Researcher: How does a small protein grip a surface rich in glycine, alanine and serine, with exposed backbone and only scattered larger hydrophobic side chains? That is the problem at this site on a bacterial aspartate kinase.

The target sequence is: MNKIFEDIELRTDLVKVTMKSVPDKPGTASLIFSSLGEAGFNVETIAQTSTTREHCDIAFTVKADEIEKVLAHLKEKLTAIKAADILVDRNVAMISIFGKELAHTPGIAGKVFSILAKRGINIEMISASLTVLSCLVPKDRAEDAVRAIKTEIESI

The starting design, an 87-residue minibinder, is: SSLSDEARVAFLKALARLFVQKYKPGVKDFSVSATQERSGGRVRANITIEIGDKTLKMSIPLSDDFEKMAEELEEEIKKFFEELDSS

Computed backbone of the complex, before any changes:
Amino acid sequence: MNKIFEDIELRTDLVKVTMKSVPDKPGTASLIFSSLGEAGFNVETIAQTSTTREHCDIAFTVKADEIEKVLAHLKEKLTAIKAADILVDRNVAMISIFGKELAHTPGIAGKVFSILAKRGINIEMISASLTVLSCLVPKDRAEDAVRAIKTEIESI
Amino acid sequence: SSLSDEARVAFLKALARLFVQKYKPGVKDFSVSATQERSGGRVRANITIEIGDKTLKMSIPLSDDFEKMAEELEEEIKKFFEELDSS
Repeated sequence: MNKIFEDIELRTDLVKVTMKSVPDKPGTASLIFSSLGEAGFNVETIAQTSTTREHCDIAFTVKADEIEKVLAHLKEKLTAIKAADILVDRNVAMISIFGKELAHTPGIAGKVFSILAKRGINIEMISASLTVLSCLVPKDRAEDAVRAIKTEIESI
Repeated sequence: SSLSDEARVAFLKALARLFVQKYKPGVKDFSVSATQERSGGRVRANITIEIGDKTLKMSIPLSDDFEKMAEELEEEIKKFFEELDSS
């Protein structure tokens, strides 16, 4: 095993929540995130995509067994955000790749994503830190995704 | 090849945050934003990084070569911090 990464973790107990067309201004995501955290919900990842100059979509993941409480919270406490819609996607799994040298290995994130793209595996909600690379894939493709990454990274 | 341009932009945005922290460890107050721009049938990611009063803007061609996109992004960010250190 190459020392580039130490472990690959798969989480299948998550759902993706997308708040559509919320105000695209500083602090909107922070407001949503802090409100959910104060209510005791663990938000695993956050992504924001601008849709217009004034609006964006904000997506995040929460534990599947908390989704009903999360939706109630958003409808009660965050009505001022005025999302056009709140979508729930249950067909997601989070792949997390851990490695002490991820930031120092040129192109490793690019290689991981090329591997998944070649197999037609959709990728979203990408996050990268010095030691962790993570993303969401369709739940029904998750085992294929992990196997492909392990196989092709080890051949380097 | 099967990924959307939105996914490619998200990839570059995530890596921009990583590279800022790599070249300026411990930095806390910065932001990264990214948009798409189509020019002559090609799509580019326009990435803006704001750190205090400093702004880095760059444009990365979107492609299926994720390794090349990552290398290009890293070089621009590395260059930016090298120029700040030399002034």

Modeller: The structures and binding effects here are all predictions, so experiments might show something different. The binder starts with two helices against the target. In the first, Phe11, Ala14, Leu15 and Leu18 span a target helix bearing Ala109, Gly110 and Phe113 and a target strand running from Ile126 to Leu130. In the second, Phe66 also meets target Gly110 and Phe113, while Glu67 forms a salt bridge with target Lys111. Each variant is made from the best design so far, the baseline, and compared with it.

Researcher: How does L18F affect recognition of the target?

Modeller: Recognition is predicted to suffer. Binder Leu18 rests against target Ala128, Ser129 and Leu130, and with phenylalanine there is no reliable bound arrangement to inspect. A rigid ring may fit poorly so close to the strand. Leu18 stays.

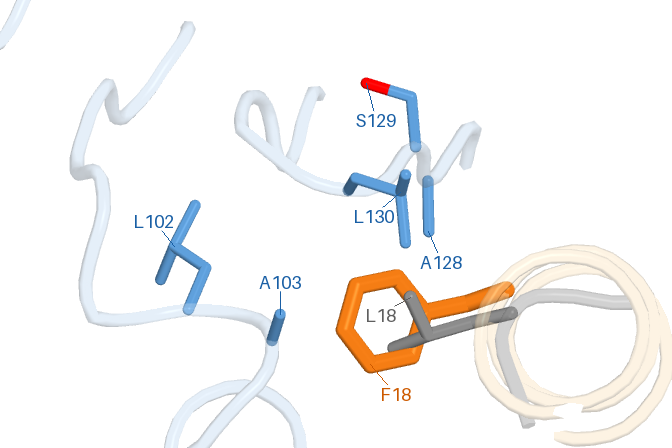
L18F, with the old side chain gray, the new one orange and target residues blue, including Ala128, Ser129 and Leu130. Throughout, dashed lines are the polar contacts of just the one model drawn; the text goes by what most predictions agree on, which may be fewer bonds.

Researcher: Do A10M, K13E and L15M together impair binding?

Modeller: No, predicted binding improves, and all three first-helix substitutions enter the baseline. Ala10 only grazes target Ile126, whereas Met10 lies along Glu124, Met125 and Ile126. Position 13 still just brushes target Gln48, and Met15 keeps the leucine's contact with target Ala109. The longer reach at position 10 is a plausible contributor, but it is not tested alone.

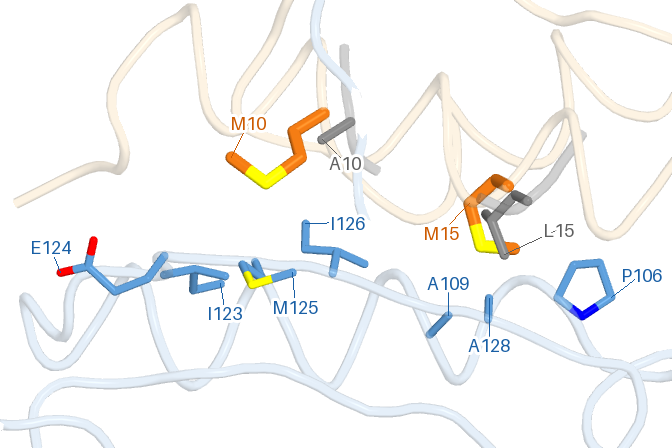
A10M and L15M, with target residues including Ala109, Glu124, Met125 and Ile126.

Researcher: Is F19M something I'd regret ordering, binding-wise?

Modeller: Not really; expected binding is about the same. Phe19, in the first helix, has no consistent partner, while methionine reaches target Pro106. That added touch apparently counts for little, and the baseline keeps Phe19.

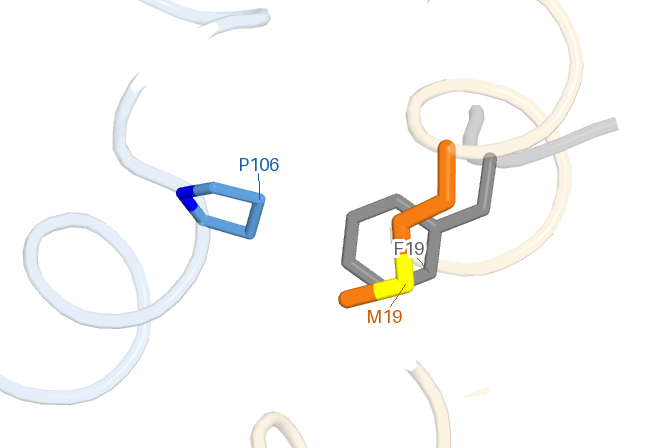
F19M beside target Pro106.

Researcher: Up, down, or flat: binding after D64N with E67W?

Modeller: Down, in the prediction, so neither is kept. Binder Asp64 sits in a loop without lasting target contact, but Glu67 lies against target Gly107, Gly110 and Lys111. The variant cannot be placed with confidence. Trading a carboxylate near a lysine for a bulky indole could be the cause, though D64N may contribute.

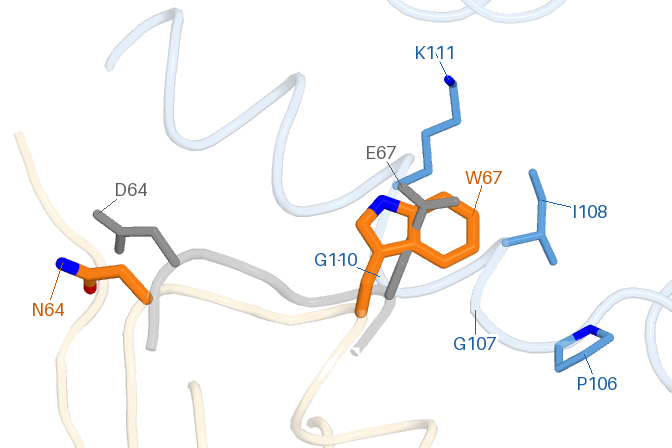
E67W and D64N, with target residues including Gly107, Gly110 and Lys111.

Researcher: What does E74Y do to recognition?

Modeller: Modelled recognition improves, and Tyr74 joins the baseline. From the second helix, glutamate hardly reaches target Pro106, whereas tyrosine settles against it. Aromatic rings pair well with proline rings, which probably explains the gain. Elsewhere, the backbone of binder Phe66 gains a hydrogen bond to target Ser114, while binder Phe11 leaves target Ala109 and binder Lys22 loses its hydrogen bond to the backbone of target Ala103.

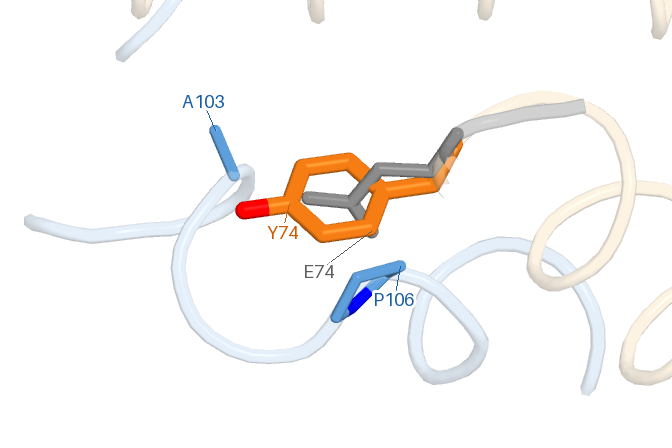
E74Y with target Ala103 and Pro106.

Researcher: Does combining L3W, E13R, L18F and Y74Q impair binding?

Modeller: Yes, predicted binding is severely impaired, and the baseline stands. Before the change, binder loop residue Leu3 touches target Ala117 and Ile123, Glu13 skims target Gln48, Leu18 sits between the target's strand and its Leu102 and Ala103, and Tyr74 covers target Pro106. Afterwards no trustworthy complex emerges. L18F is already unfavorable alone, and Y74Q removes a helpful ring, but the blame cannot be divided among the four.

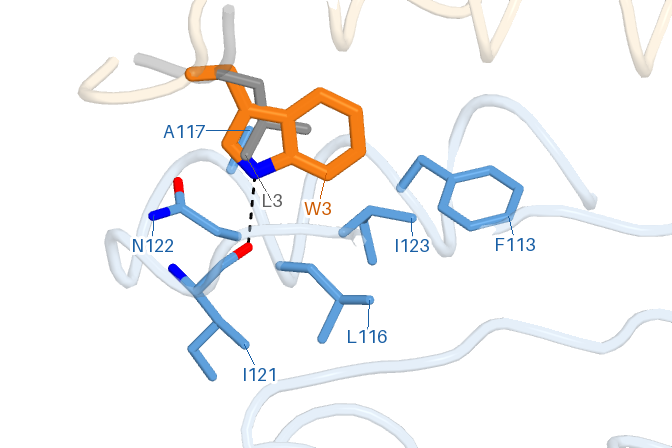
L3W, with target residues including Phe113, Ala117 and Ile123.

Researcher: Would I regret ordering Q21E?

Modeller: Not really; computed binding is essentially unchanged. In the first helix, glutamate makes fuller contact with target Leu130 than glutamine does, and binder Phe19 picks up target Ala103. Leucine offers the new charge no partner, which may be why little follows. Gln21 stays.

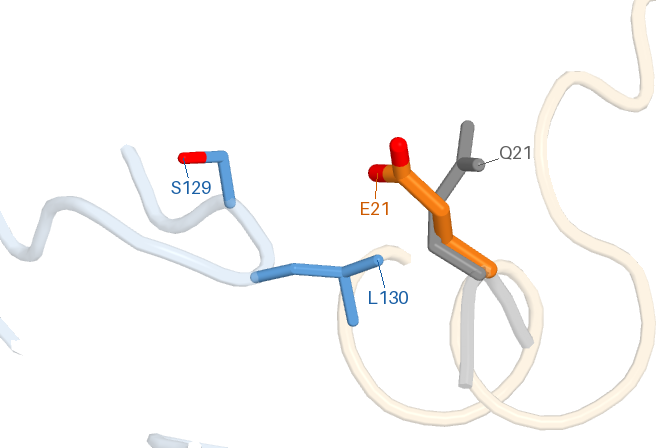
Q21E with target Ser129 and Leu130.

Researcher: Up, down, or flat after F66T plus E67F?

Modeller: Predicted binding is sharply down, and both are dropped. Binder Phe66 lies over target Gly110 and Phe113, with its backbone bonded to Ser114, while binder Glu67 touches target Gly107 and pairs with Lys111. The variant has no dependable docked structure. It removes both the ring at 66 and the charge at 67, and either loss could matter.

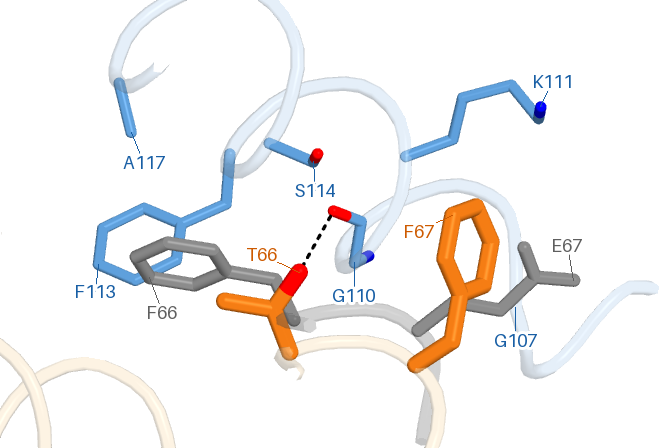
F66T and E67F, with target residues including Gly110, Lys111, Phe113 and Ser114.

Researcher: How does recognition respond to L18M with Y74W?

Modeller: It is predicted to improve, making this the baseline. Met18 keeps target Ala103, Ala128, Ser129 and Leu130 but gives up Leu102. Trp74 sits on target Pro106 as tyrosine does, and the backbone bond from binder Phe66 to target Ser114 disappears. These contacts do not explain the gain. A more adaptable chain or a broader ring might fit better, but the two are not separated.

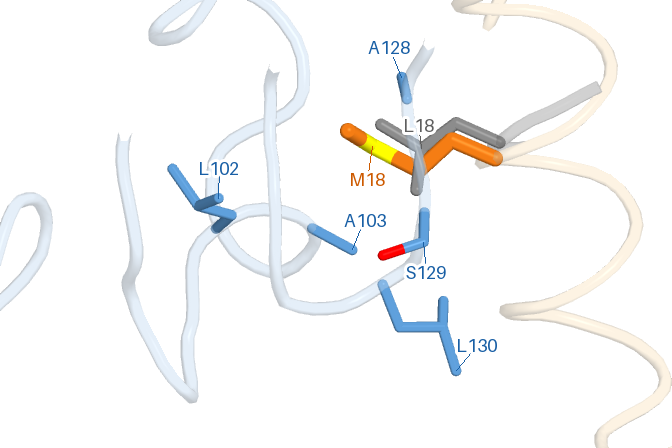
L18M with target Leu102, Ala103, Ala128, Ser129 and Leu130.

Researcher: Does M18G impair binding?

Modeller: Yes, heavily, according to the prediction. Met18 bridges the target's loop at Ala103 and its strand from Ala128 to Leu130, while glycine manages only a faint touch on Ala128. That likely leaves a gap, and glycine may also loosen the helix. New contacts from binder Lys22 to target His104 and binder Ala70 to target Pro106 do not compensate. Met18 stays.

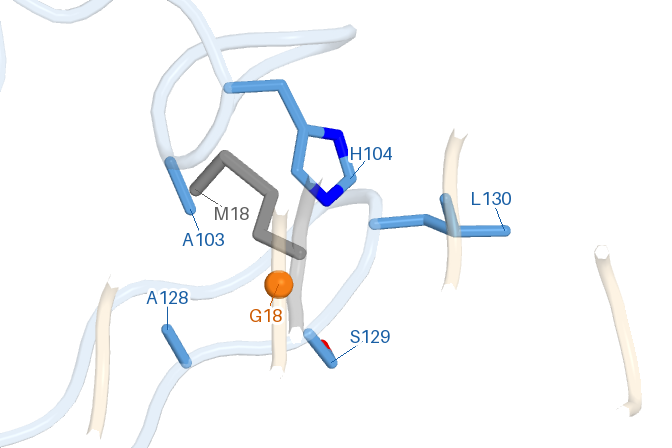
M18G, with target residues including Ala103, Ala128, Ser129 and Leu130.

Researcher: Is L3A an order I'd regret?

Modeller: No, it improves expected binding and is carried forward. Leu3 contacts target Ala117 and Ile123, whereas alanine scarcely reaches Ala117. However, binder Phe11 gains target Ile126, and binder Asp64 meets target Ala117 and bonds through its own backbone to Ser114, although binder Met10 loses target Glu124. A smaller loop residue may let the neighboring parts seat better.

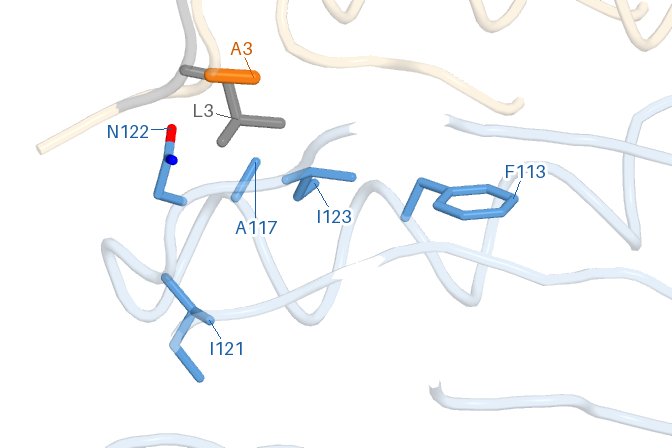
L3A, with target residues including Phe113, Ala117 and Ile123.

Researcher: Up, down, or flat with K22Y and I51V?

Modeller: Flat, as modelled, so neither is adopted here. Tyr22, in the first helix, keeps the lysine's contact with target Ala103 and adds His104. Position 51, in the binder's second strand, stays off the interface. Binder Ser2 gains a hydrogen bond to the backbone of target Ala117, binder Phe19 reaches target Ala103, and binder Met10 trades target Ile126 for Glu124, all without clear net benefit.

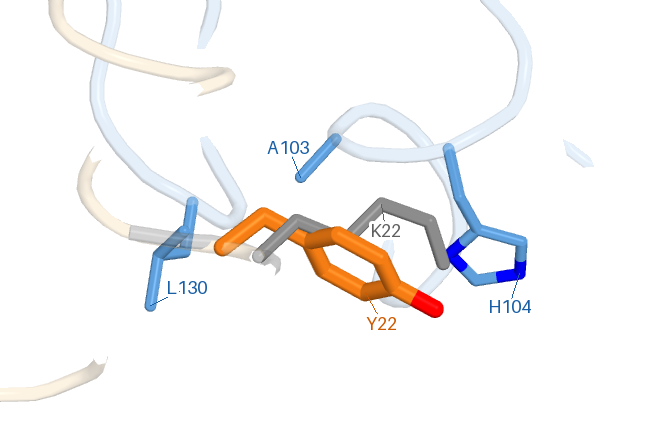
K22Y with target Ala103, His104 and Leu130.

Researcher: What is the effect of F19Y, Q21E, K22Y and W74Y on recognition?

Modeller: Predicted recognition improves, and all four enter the baseline. Unlike the unengaged Phe19, Tyr19 touches target Ala103 and hydrogen-bonds to the backbone of Gly107. Tyr22 adds target His104 and Leu130 to Ala103, while Glu21 stays on target Leu130 and Tyr74 on target Pro106. Binder Met18 and Ala70 also gain target Leu102 and Gly107, respectively. A hydroxyl suits exposed loop backbone, so Tyr19 may help, but the credit belongs to the set.

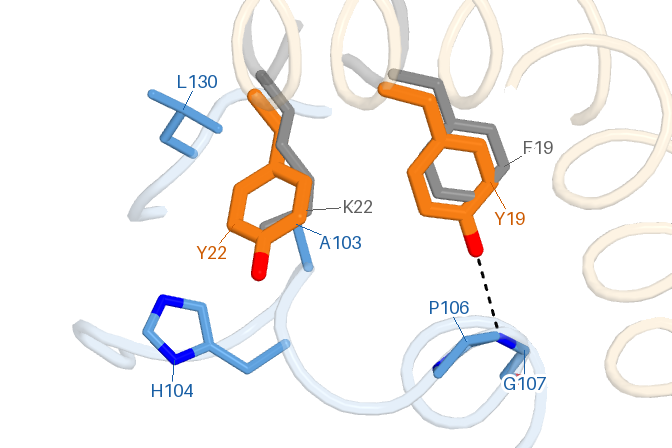
K22Y and F19Y, with target residues including Ala103, His104, Gly107 and Leu130.

Researcher: Does F66V impair binding?

Modeller: Yes, the computed loss is large, and Phe66 stays. Valine still touches target Gly110 and Phe113, but the backbone bond to Ser114, present again in this baseline, is gone. Binder Ala3, Ala7 and Arg8 now meet target Phe113, while binder Ala14, Met18 and Tyr19 lose target Ser127, Leu102 and Ala103, respectively. This suggests that the binder shifts to make up for the missing ring, disturbing its first helix.

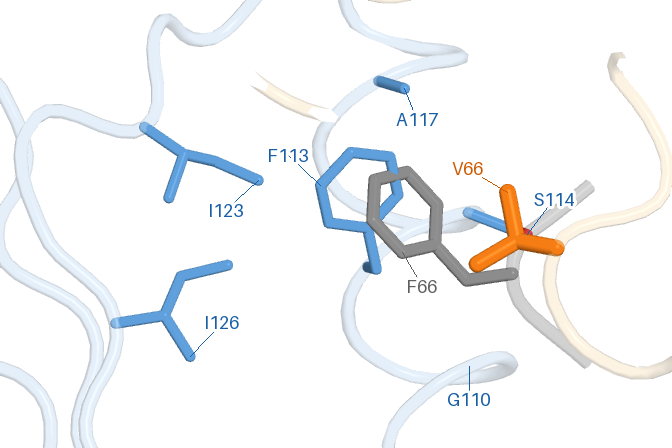
F66V, with target residues including Gly110, Phe113 and Ser114.

Researcher: Would I regret F66Q?

Modeller: Probably; predicted binding gets much worse, so it is not kept. Glutamine reaches target Gly110 and Phe113 and makes its own hydrogen bond to Ser114 in place of the backbone one. Binder Ala3 and Ala7 gain target Phe113 and binder Met10 gains target Glu124, but the same first-helix contacts vanish as with valine. Length and polarity seem unable to replace a broad nonpolar face.

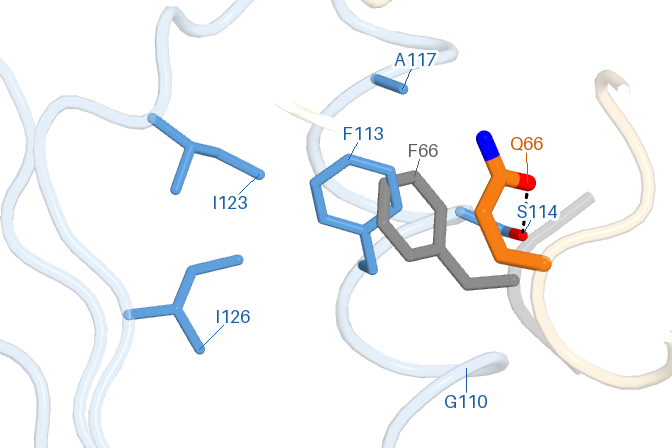
F66Q, with target residues including Gly110, Phe113 and Ser114.

Researcher: Up, down, or flat for I51V alone?

Modeller: Flat, by prediction. Neither isoleucine nor valine at this strand position makes sustained contact with the target, and both suit a strand, so the interface probably feels little. The baseline keeps Ile51.

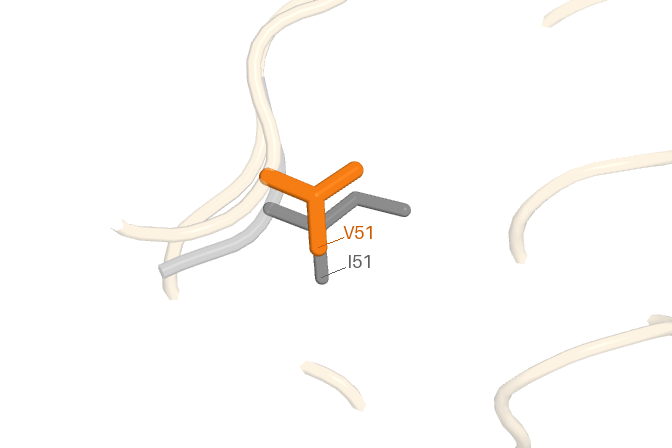
I51V, with no target residue near enough to be drawn.

Researcher: How does N46E affect recognition?

Modeller: Modelled recognition looks essentially the same. Position 46 also lies in the binder's second strand, and neither side chain engages the target, so the added charge presumably finds nothing there to attract or repel. Asn46 stays.

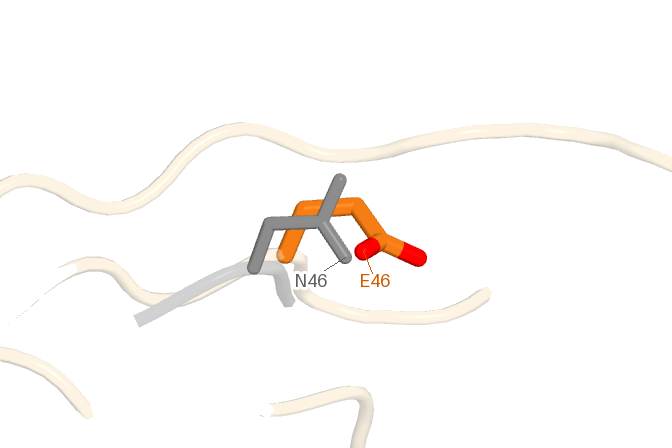
N46E, with no target residue close enough to show.

Researcher: Do F11M and M15I impair binding?

Modeller: Yes, binding is expected to weaken, and both are dropped. Phe11 spans target Gly110, Phe113 and Ile126, but methionine retains only Phe113. Ile15 still touches target Ala109. Binder Tyr19 loses its bond to target Gly107, Met18 loses target Leu102, and Met10 trades target Met125 for Glu124. Binder Phe66 and Glu67 gain target Ala117 and Gly110, respectively, without making up the difference. Either the lost ring or isoleucine's branching within a helix could be responsible.

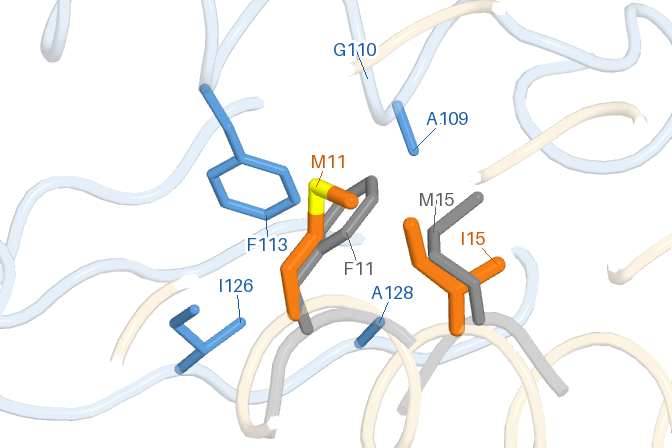
F11M and M15I, with target residues including Ala109, Gly110, Phe113 and Ile126.

Researcher: Which design comes out best overall?

Modeller: The one carrying L3A, A10M, K13E, L15M, L18M, F19Y, Q21E, K22Y and E74Y. It is predicted to bind far better than the start, and its interface is modelled with confidence.

Its sequence is: SSASDEARVMFLEAMARMYVEYYKPGVKDFSVSATQERSGGRVRANITIEIGDKTLKMSIPLSDDFEKMAEELYEEIKKFFEELDSS

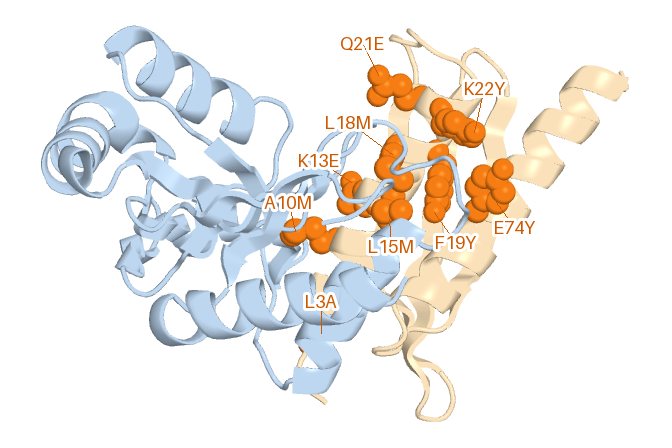
The whole final complex, with the target pale blue, the binder pale orange and side chains that differ from the start as orange spheres.

Researcher: What does this target want from a binder?

Modeller: The predictions favor large nonpolar side chains laid over the target's small residues. The clearest cases are binder Phe66, over target Gly110 and Phe113, and a flexible methionine or leucine at binder position 18, between target Ala103 and the strand from Ala128 to Leu130. They also favor an aromatic ring at 74 against target Pro106, and a small residue at 3.

Support for the rest comes from combined substitutions and is less certain. It points to Phe11 bridging target Phe113 and Ile126, Met10 along target Met125 and Ile126, Glu67 paired with target Lys111, and tyrosines at 19 and 22 against the target loop from Ala103 to Gly107.

In the binder, the predictions argue against valine or glutamine at 66, glycine or phenylalanine at 18 and, more tentatively, an aromatic residue at 67 or the pairing of Met11 with Ile15. The substitutions at 46 and 51, off the interface, bring no expected benefit.